Researcher: The target is the ribonuclease P protein component from Cytophagales: MKFGFPVTERLKSKKIIQSLFPKGKDAFVYPIKVKYILHPTPSNTPPQVLFTVPKRTFKRAVDRNAIKRLLKEAYRLNKHLLHDEAGSYKIAYIAFVYIAKEKLPFDTIERKTISVFERLKG

The starting antibody Fv, numbered sequentially along each chain, is: VH: QVQLVQSGAEVKKPGASVKVSCKASGYIFTYYAIHWVRQAPGQGLEWMGRINPKNGGTKYAPRLQDRVTMTRDTSTSTVYMELSSLRSEDTAVYYCARSYVKLPVFQYWGQGTTVTVSS VL: DVVMTQSPLSLPVTLGQPASISCKSSQSLVNKKGYTYLNWFQQRPGQSPRRLIYEVSIQFSGVPDRFSGSGSGTDFTLKISRVEAEDVGVYYCMQILDGIGTFGQGTRLEIK

Structure prediction before any mutation:
């Protein structure tokens, strides 16, 4: 199985991002907070995804980018858990927000990514 | 919707074997592990083991490892638990339950299968 | 084997009052990677077990907010902030360390 993360799955639309944070649904498993919008009906279109690391917590760009890479990798390896039996997705747009004040290991980030996915299945 | 549907009740004599099935639907069968848990009458829950349907890999409770075998058929999305050399103490309701492979959380449970071992 | 010990084994509670169930392990449940896989389940009379809490303190989706889990190492607690009639049943903790699971004996919650 290939664990691709193509450009088409990366959320870049400024208009969608601006609506996502005030209007999106929330889920939280430390250190990961998600904001998300569902498809009106389940779709074969994969989620478009954004990863953020707050400047308030990590002032150096190199540190923020390192954490973003870990979040992206955890998502890439586990995003298959987001579709149903028919390969349909409920989530249209999702943002991951890293809220810990320290860099956590990849294994922690990966397991917490799976754990937050369990919260999204409600 | 996720469903785990188990085979019907069984009555067995001591020394026999029983094979209980658990048919999965509503999700991609090979993406999740299946655990087996049993409950003797009036007693608590006992974990028996788990199988990863993708590769067939198993892990068993040490007290049962010599008597329990778990298998799967990916073409029918079904897991099987076989318990050999049955004793009266094996009389129980047997449950299957789904979990993530990398995060052992038990999301959905089968309806249970009553196995009675009597002379 | 890791032994999980629950107390009390029987817990009569007045409706609307809090309830607390203890689960203690014979050894630390912190695995090599620093994780603790400690789950809580509810079993209502005549039903299969039902998920409540995973990874010590995380509620499954659809579980009422009155259920909370806490603890670390060897000592874990399930709390119900205000017991309702539908909460009657048996509560189990379960651990998974190195791929081997064990349950506590169960705590029977009843309304006085």
């Amino acid at each position: 199985m290939k664990f691709g993360f193509p450009v088409t799955e990366r959320l870049k639309s400024k208009k969608i991002i601006q609506s996502l944070f005030p209007k999106g649904k929330d889920a939280f498993v430390y250190p990961i907070k998600v904001k998300y919008i569902l498809h009106p009906t389940p779709s074969n279109t994969p989620p478009q995804v954004l990863f953020t690391v707050p400047k308030r917590t990590f002032k150096r760009a190199v540190d923020r980018n390192a954490i973003k890479r870990l979040l992206k990798e955890a998502y890439r390896l586990n995003k298959h858990l987001l579709h149903d039996e028919a390969g349909s997705y409920k989530i249209a747009y999702i943002a991951f927000v890293y809220i810990a004040k320290e860099k956590l290991p990849f294994d922690t980030i990966e397991r917490k990514t799976i754990s937050v996915f369990e919260r999204l299945k409600g | 919707q996720v469903q785990l549907v188990q085979s019907g009740a069984e009555v067995k004599k001591p020394g026999a074997s029983v094979k209980v099935s658990c048919k999965a639907s509503g999700y991609i069968f090979t993406y999740y592990a299946i655990h087996w848990v049993r409950q003797a009458p009036g007693q608590g829950l006992e974990w028996m083991g788990r199988i990863n349907p993708k590769n067939g890999g198993t892990k068993y409770a040490p007290r049962l490892q010599d008597r329990v075998t778990m298998t799967r058929d990916t073409s029918t999305s079904t897991v099987y638990m076989e318990l050999s050399s049955l004793r009266s103490e094996d009389t129980a309701v047997y449950y299957c339950a789904r979990s993530y492979v990398k995060l052992p959380v038990f999301q959905y449970w089968g309806q249970g299968t009553t196995v009675t071992v009597s002379s | 084997d890791v032994v999980m010990t629950q107390s009390p084994l029987s817990l009569p509670v007045t409706l609307g009052q809090p309830a607390s169930i203890s689960c203690k392990s014979s050894q630390s449940l912190v695995n090599k990677k620093g994780y603790t896989y400690l789950n809580w389940f509810q079993q209502r009379p005549g039903q299969s077990p039902r998920r409540l809490i995973y990874e010590v303190s995380i509620q499954f989706s659809g579980v009422p907010d009155r259920f909370s889990g806490s603890g670390s190492g060897t000592d874990f607690t399930l709390k119900i902030s205000r017991v309702e009639a539908e909460d009657v049943g048996v509560y189990y903790c379960m651990q998974i360390l190195d791929g081997i699971g064990t349950f506590g004996q169960g705590t029977r919650l009843e309304i006085k």

Modeller: All structures and binding effects here are computed predictions, untested by experiment.

Researcher: VH Gln107 hydrogen-bonds to target Glu118. What does Gln107 to Arg do?

Modeller: Predicted affinity rises, making this the incumbent. The arginine forms a salt bridge with target Glu118, bonds to its backbone and lies against Lys121. Charge pairing probably helps.

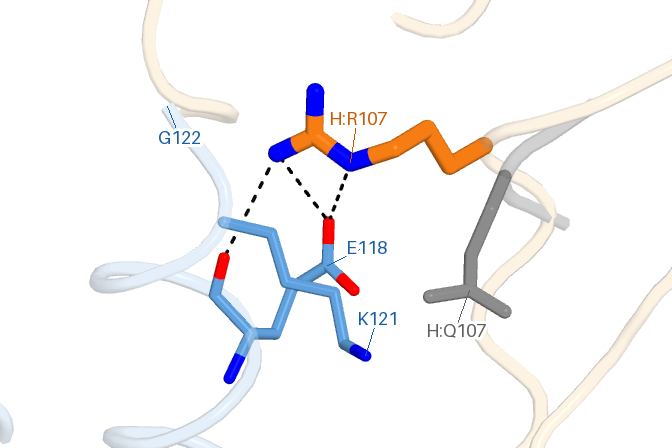
VH Gln107 to Arg, old side chain gray and new orange, with target Glu118 and Lys121 in blue. Here and below, any dashes link polar atoms that lie close in one sampled model; the text follows the consensus of the predictions, so the two can differ.

Researcher: And VH Tyr100 to Trp? The tyrosine touches target Leu81, Ile114 and Lys121 and hydrogen-bonds to Glu118.

Modeller: The design ranks far lower, with no reliable binding geometry. The larger ring may not fit between these helical residues.

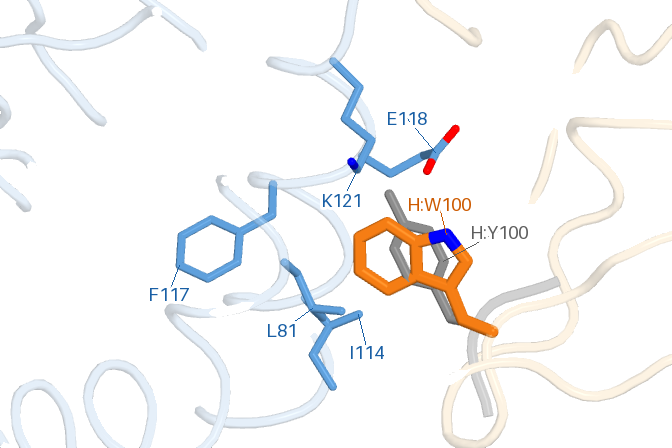
VH Tyr100 to Trp near target Leu81, Ile114 and Glu118.

Researcher: What about VH Arg107 to Thr with VL Tyr54 to Phe and Ile58 to Met? On the target, the arginine pairs with Glu118, the tyrosine contacts Ser115 and Glu118, and the isoleucine meets Val29.

Modeller: Predicted affinity falls sharply, and the complex is uncertain. Losing a salt bridge and a hydrogen-bonding hydroxyl could explain it, but the mutations' effects cannot be separated.

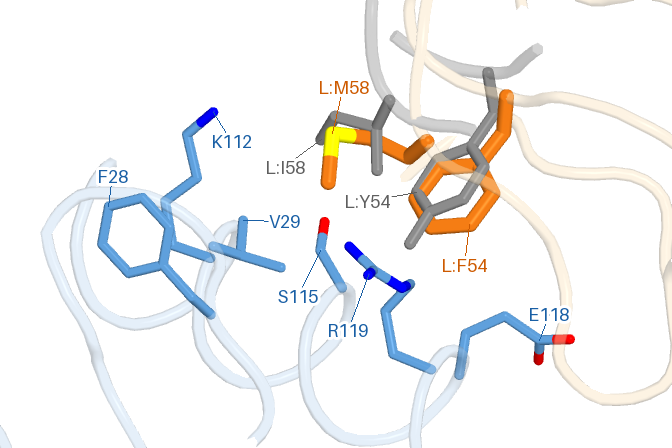
VL Tyr54 to Phe and Ile58 to Met near target Val29, Ser115 and Glu118.

Researcher: Take VH Ile28 to Leu and Tyr31 to Arg, plus VL Glu55 to Arg. Both VH residues touch target His83, while the glutamate pairs with target Arg111 and Lys112.

Modeller: This ranks far lower and cannot be placed with confidence. Reversing a charge beside two basic residues is a plausible cause, though either VH mutation may contribute.

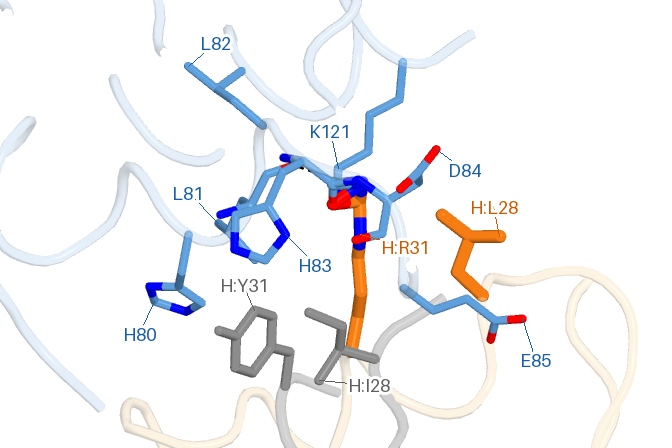
VH Ile28 to Leu and Tyr31 to Arg near target His80, His83 and Glu85.

Researcher: VL Ser61 only grazes target Arg119, Lys121 and Gly122. What about Ser61 to Gly?

Modeller: Predicted affinity is about unchanged, so serine stays. Glycine just brushes target Gly122, suggesting that the serine side chain adds little.

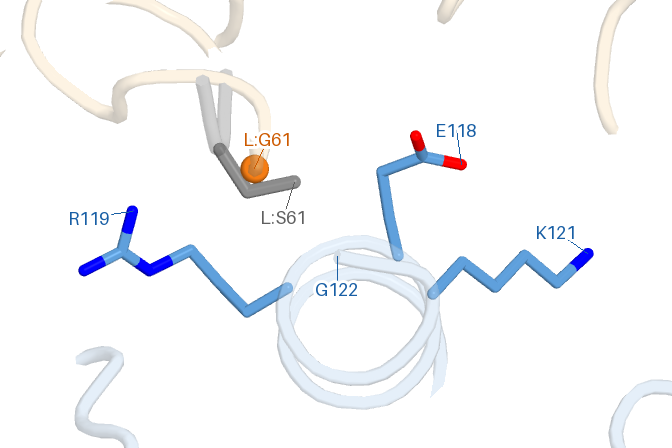
VL Ser61 to Gly beside target Arg119, Lys121 and Gly122.

Researcher: How does VH Leu103 to Phe fare? The leucine rests against target Arg111, Ile114 and Ser115.

Modeller: It ranks far lower, without a dependable pose. A rigid aromatic ring may be too bulky against this helix.

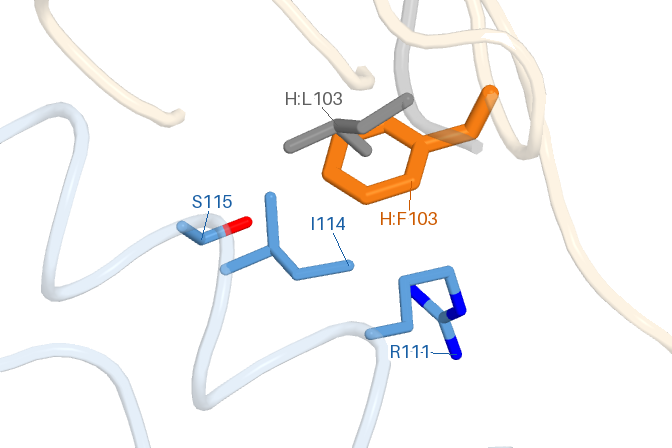
VH Leu103 to Phe near target Arg111, Ile114 and Ser115.

Researcher: Consider VH Tyr32 to Gln with VL Lys33 to Ala and Tyr37 to Ser. The first touches target Leu81 and bonds to Lys121, the second pairs with target Asp107, and the third meets target Arg111.

Modeller: Predicted affinity falls. The glutamine only skims target Leu81, the alanine grazes target Thr108, and the serine has no lasting contact. Any of these losses could be responsible.

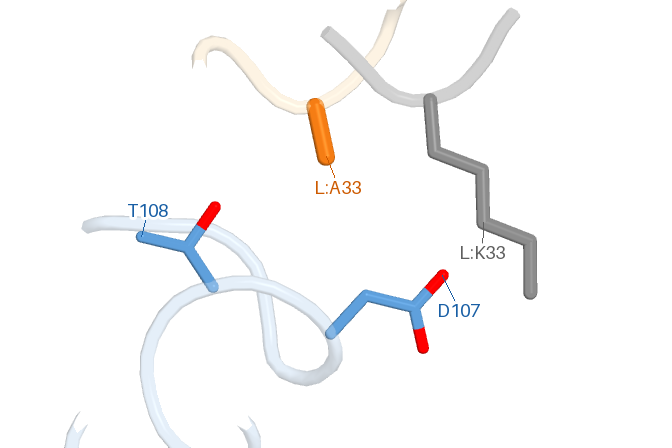
VL Lys33 to Ala beside target Asp107 and Thr108.

Researcher: And VL Tyr35 to Val? The tyrosine bonds to the backbone of target Asp107 and Thr108 and leans on Arg111.

Modeller: It ranks higher and becomes the incumbent. Valine touches only target Arg111, as VL Glu55 now does too, but several hydrogen bonds disappear. The contacts do not readily explain the gain.

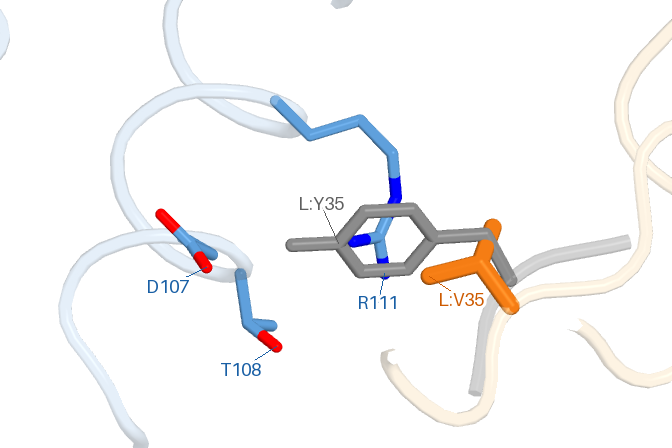
VL Tyr35 to Val near target Asp107, Thr108 and Arg111.

Researcher: VH Tyr100 still contacts target Leu81, Ile114 and Glu118. What does Tyr100 to Asp do?

Modeller: Predicted affinity falls steeply, leaving no trustworthy pose. Aspartate removes the ring and would put negative charge near target Glu118. Together with the tryptophan result, this suggests that tyrosine's size and chemistry both matter.

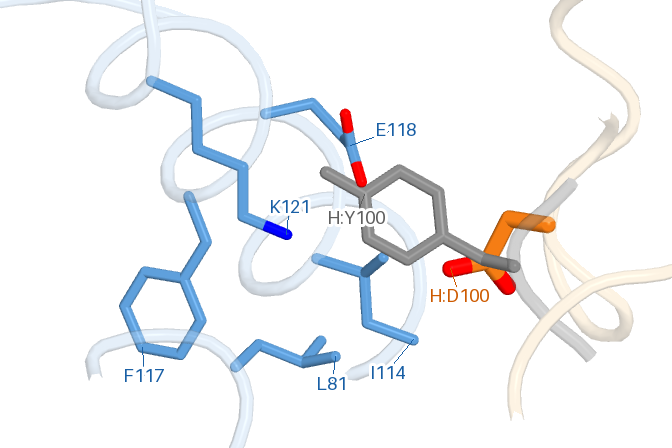
VH Tyr100 to Asp near target Leu81, Ile114 and Glu118.

Researcher: What about VH Lys54 to Phe, where the lysine has no consistent target contact?

Modeller: The ranking hardly moves, and the incumbent stands. The ring reaches target Met1, apparently to little effect.

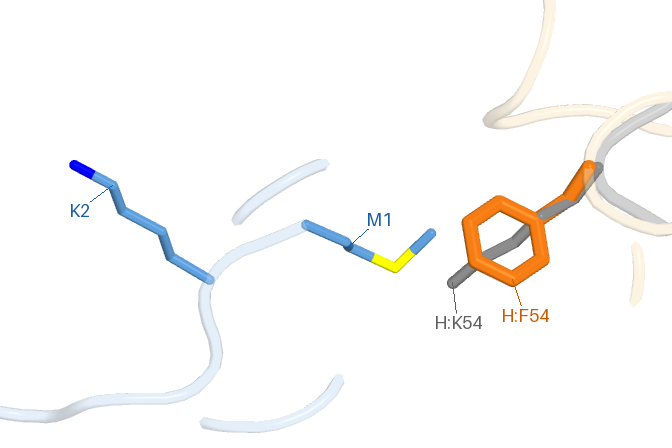
VH Lys54 to Phe beside target Met1 and Lys2.

Researcher: VH Val105 sits against target Glu118. How about Val105 to Ile?

Modeller: Predicted affinity rises, and the mutation is kept. Isoleucine meets the same glutamate, perhaps filling the space better, although VH Leu103 loses contact with target Ser115.

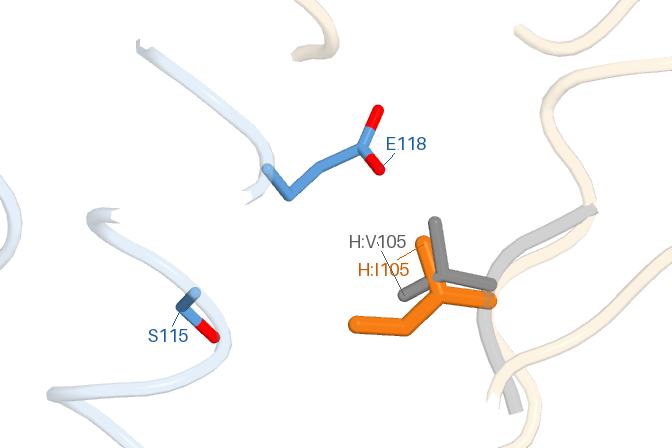
VH Val105 to Ile beside target Ser115 and Glu118.

Researcher: Next is VH Leu103 to Pro with VL Tyr54 to Asn and Ser61 to Lys. On the target, the leucine touches Arg111 and Ile114, the tyrosine Ser115 and Glu118, and the serine Gly122.

Modeller: That design ranks lower. Proline and lysine preserve their positions' contacts, but asparagine disengages. VH Lys102 also leaves target Ile114 and switches its salt bridge from target Glu110 to Asp107. Either disruption might account for the drop.

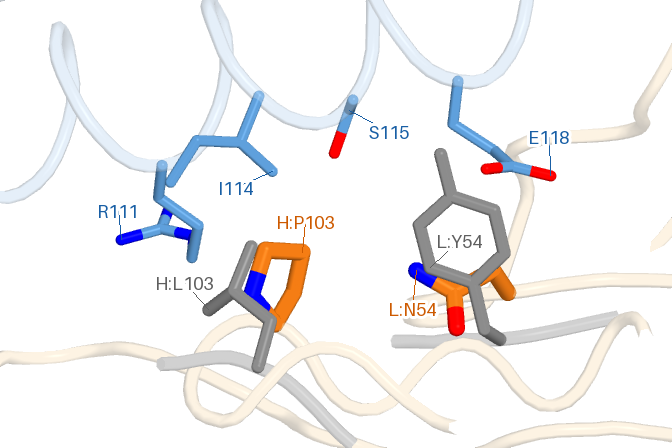
VH Leu103 to Pro and VL Tyr54 to Asn near target Arg111, Ile114, Ser115 and Glu118.

Researcher: VL Val35 touches target Arg111. What happens on reverting Val35 to Tyr?

Modeller: Predicted affinity falls, so valine stays. Tyrosine adds contact with target Asp107 and hydrogen bonds to Thr108, while VL Gln59 and Ser61 lose contacts with target Arg119 and Gly122. Such distant shifts may offset the local gains.

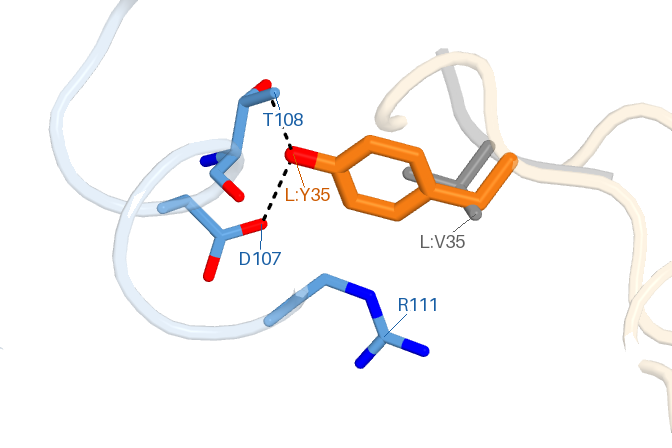
VL Val35 to Tyr near target Asp107, Thr108 and Arg111.

Researcher: And VH Gly26 to Asn? The glycine's backbone hydrogen-bonds to target Glu85.

Modeller: It ranks about level and is not kept. Asparagine retains that bond and rests against the glutamate, seemingly adding little.

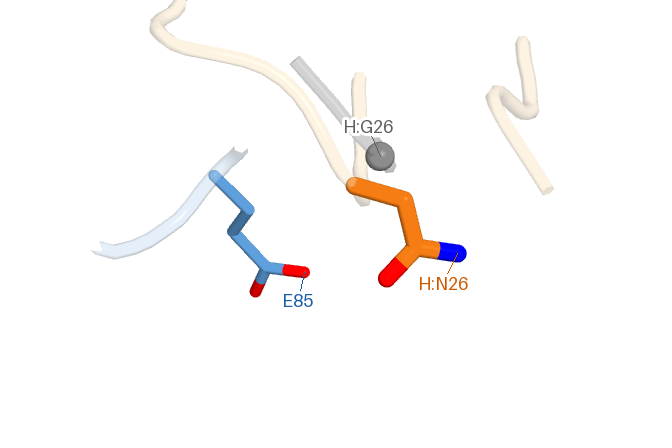
VH Gly26 to Asn beside target Glu85.

Researcher: Suppose VH Gly26 to Val and Lys54 to Phe come with VL Val35 to Tyr. Beforehand, the glycine bonds to target Glu85, the lysine has no stable partner, and VL Val35 touches target Arg111.

Modeller: The combination ranks higher and becomes the incumbent. VH Val26 has no persistent contact, but VH Gln3 and Ser25 now engage target Glu85, and VH Tyr27 meets target Ala86. VH Phe54 reaches target Met1, and VL Tyr35 bonds to target Asp107 and Thr108. Neither of those two mutations helps alone, so rearrangement around VH Val26 may matter, though no design isolates it.

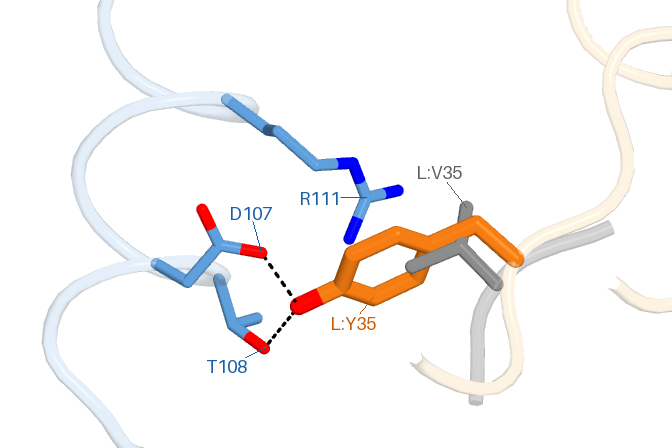
VL Val35 to Tyr with target Asp107, Thr108 and Arg111.

Researcher: VH Tyr32 lies against target Leu81 and hydrogen-bonds to Lys121. What does Tyr32 to Phe do?

Modeller: Predicted affinity falls sharply. The ring still meets target Leu81, but the bond is gone, as are the recently gained contacts with target Glu85 and Ala86. The hydroxyl probably helps position this part of VH.

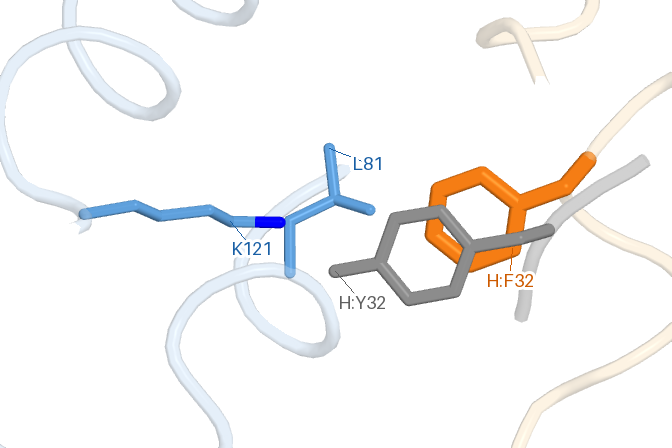
VH Tyr32 to Phe beside target Leu81 and Lys121.

Researcher: What about VH Ile28 to Thr and Arg107 to Asp, with VL Tyr37 to Thr? On the target, the isoleucine touches Glu85, the arginine pairs with Glu118 and bonds to the backbone of Lys121 and Gly122, and the tyrosine brushes Arg111.

Modeller: It ranks lower. VH Thr28 gains a hydrogen bond to target Glu85, but the aspartate scarcely reaches target Lys121 and VL Thr37 holds no contact. Target Glu118 loses both the salt bridge and its bond to VH Tyr100, a likely cost, although the mutations are not separated.

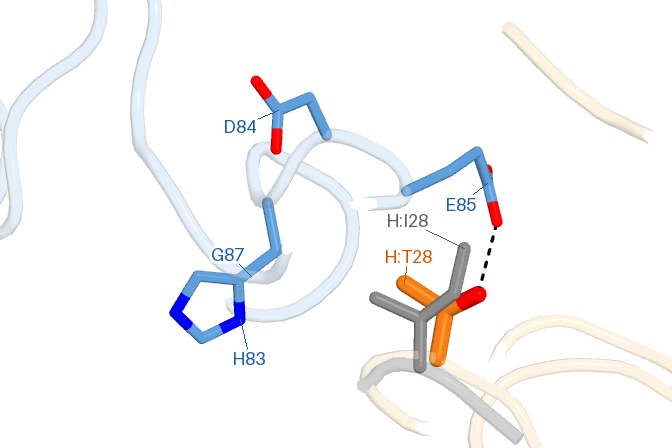
VH Ile28 to Thr near target His83, Asp84 and Glu85.

Researcher: Which design ranks highest overall?

Modeller: The one carrying VH Gly26 to Val, Lys54 to Phe, Val105 to Ile and Gln107 to Arg, with VL Tyr35 restored. It ranks far higher than the start and has a confidently predicted interface.

Its sequence is: VH: QVQLVQSGAEVKKPGASVKVSCKASVYIFTYYAIHWVRQAPGQGLEWMGRINPFNGGTKYAPRLQDRVTMTRDTSTSTVYMELSSLRSEDTAVYYCARSYVKLPIFRYWGQGTTVTVSS VL: DVVMTQSPLSLPVTLGQPASISCKSSQSLVNKKGYTYLNWFQQRPGQSPRRLIYEVSIQFSGVPDRFSGSGSGTDFTLKISRVEAEDVGVYYCMQILDGIGTFGQGTRLEIK

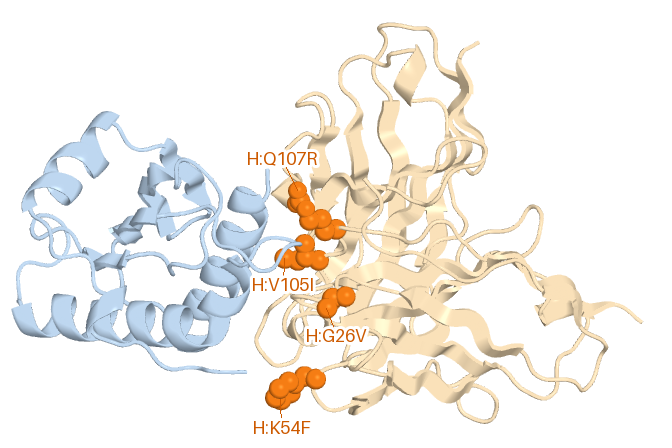
The final complex, target pale blue and binder pale orange, with side chains that differ from the start as orange spheres.

Researcher: What does this target want from a binder?

Modeller: The predictions favor close packing and complementary charge along the target helix from Asp107 to Lys121. Target Glu118 is central, surrounded by VH Tyr100, Ile105 and Arg107 and VL Tyr54 and Phe60. VH Tyr32 supplies a hydroxyl for target Lys121, and VH Leu103 an aliphatic surface for target Ile114. Basic VH Lys102 and VL Lys33 meet target Glu110 and Asp107, while acidic VL Glu55 meets target Arg111 and Lys112, though none of these pairs is tested alone.

The predictions disfavor tryptophan or aspartate at VH 100, phenylalanine at VH 32 or 103, and combinations that remove or reverse the paired charges. VL 35 appears to depend on context, and extra contacts there do not by themselves mean higher predicted affinity.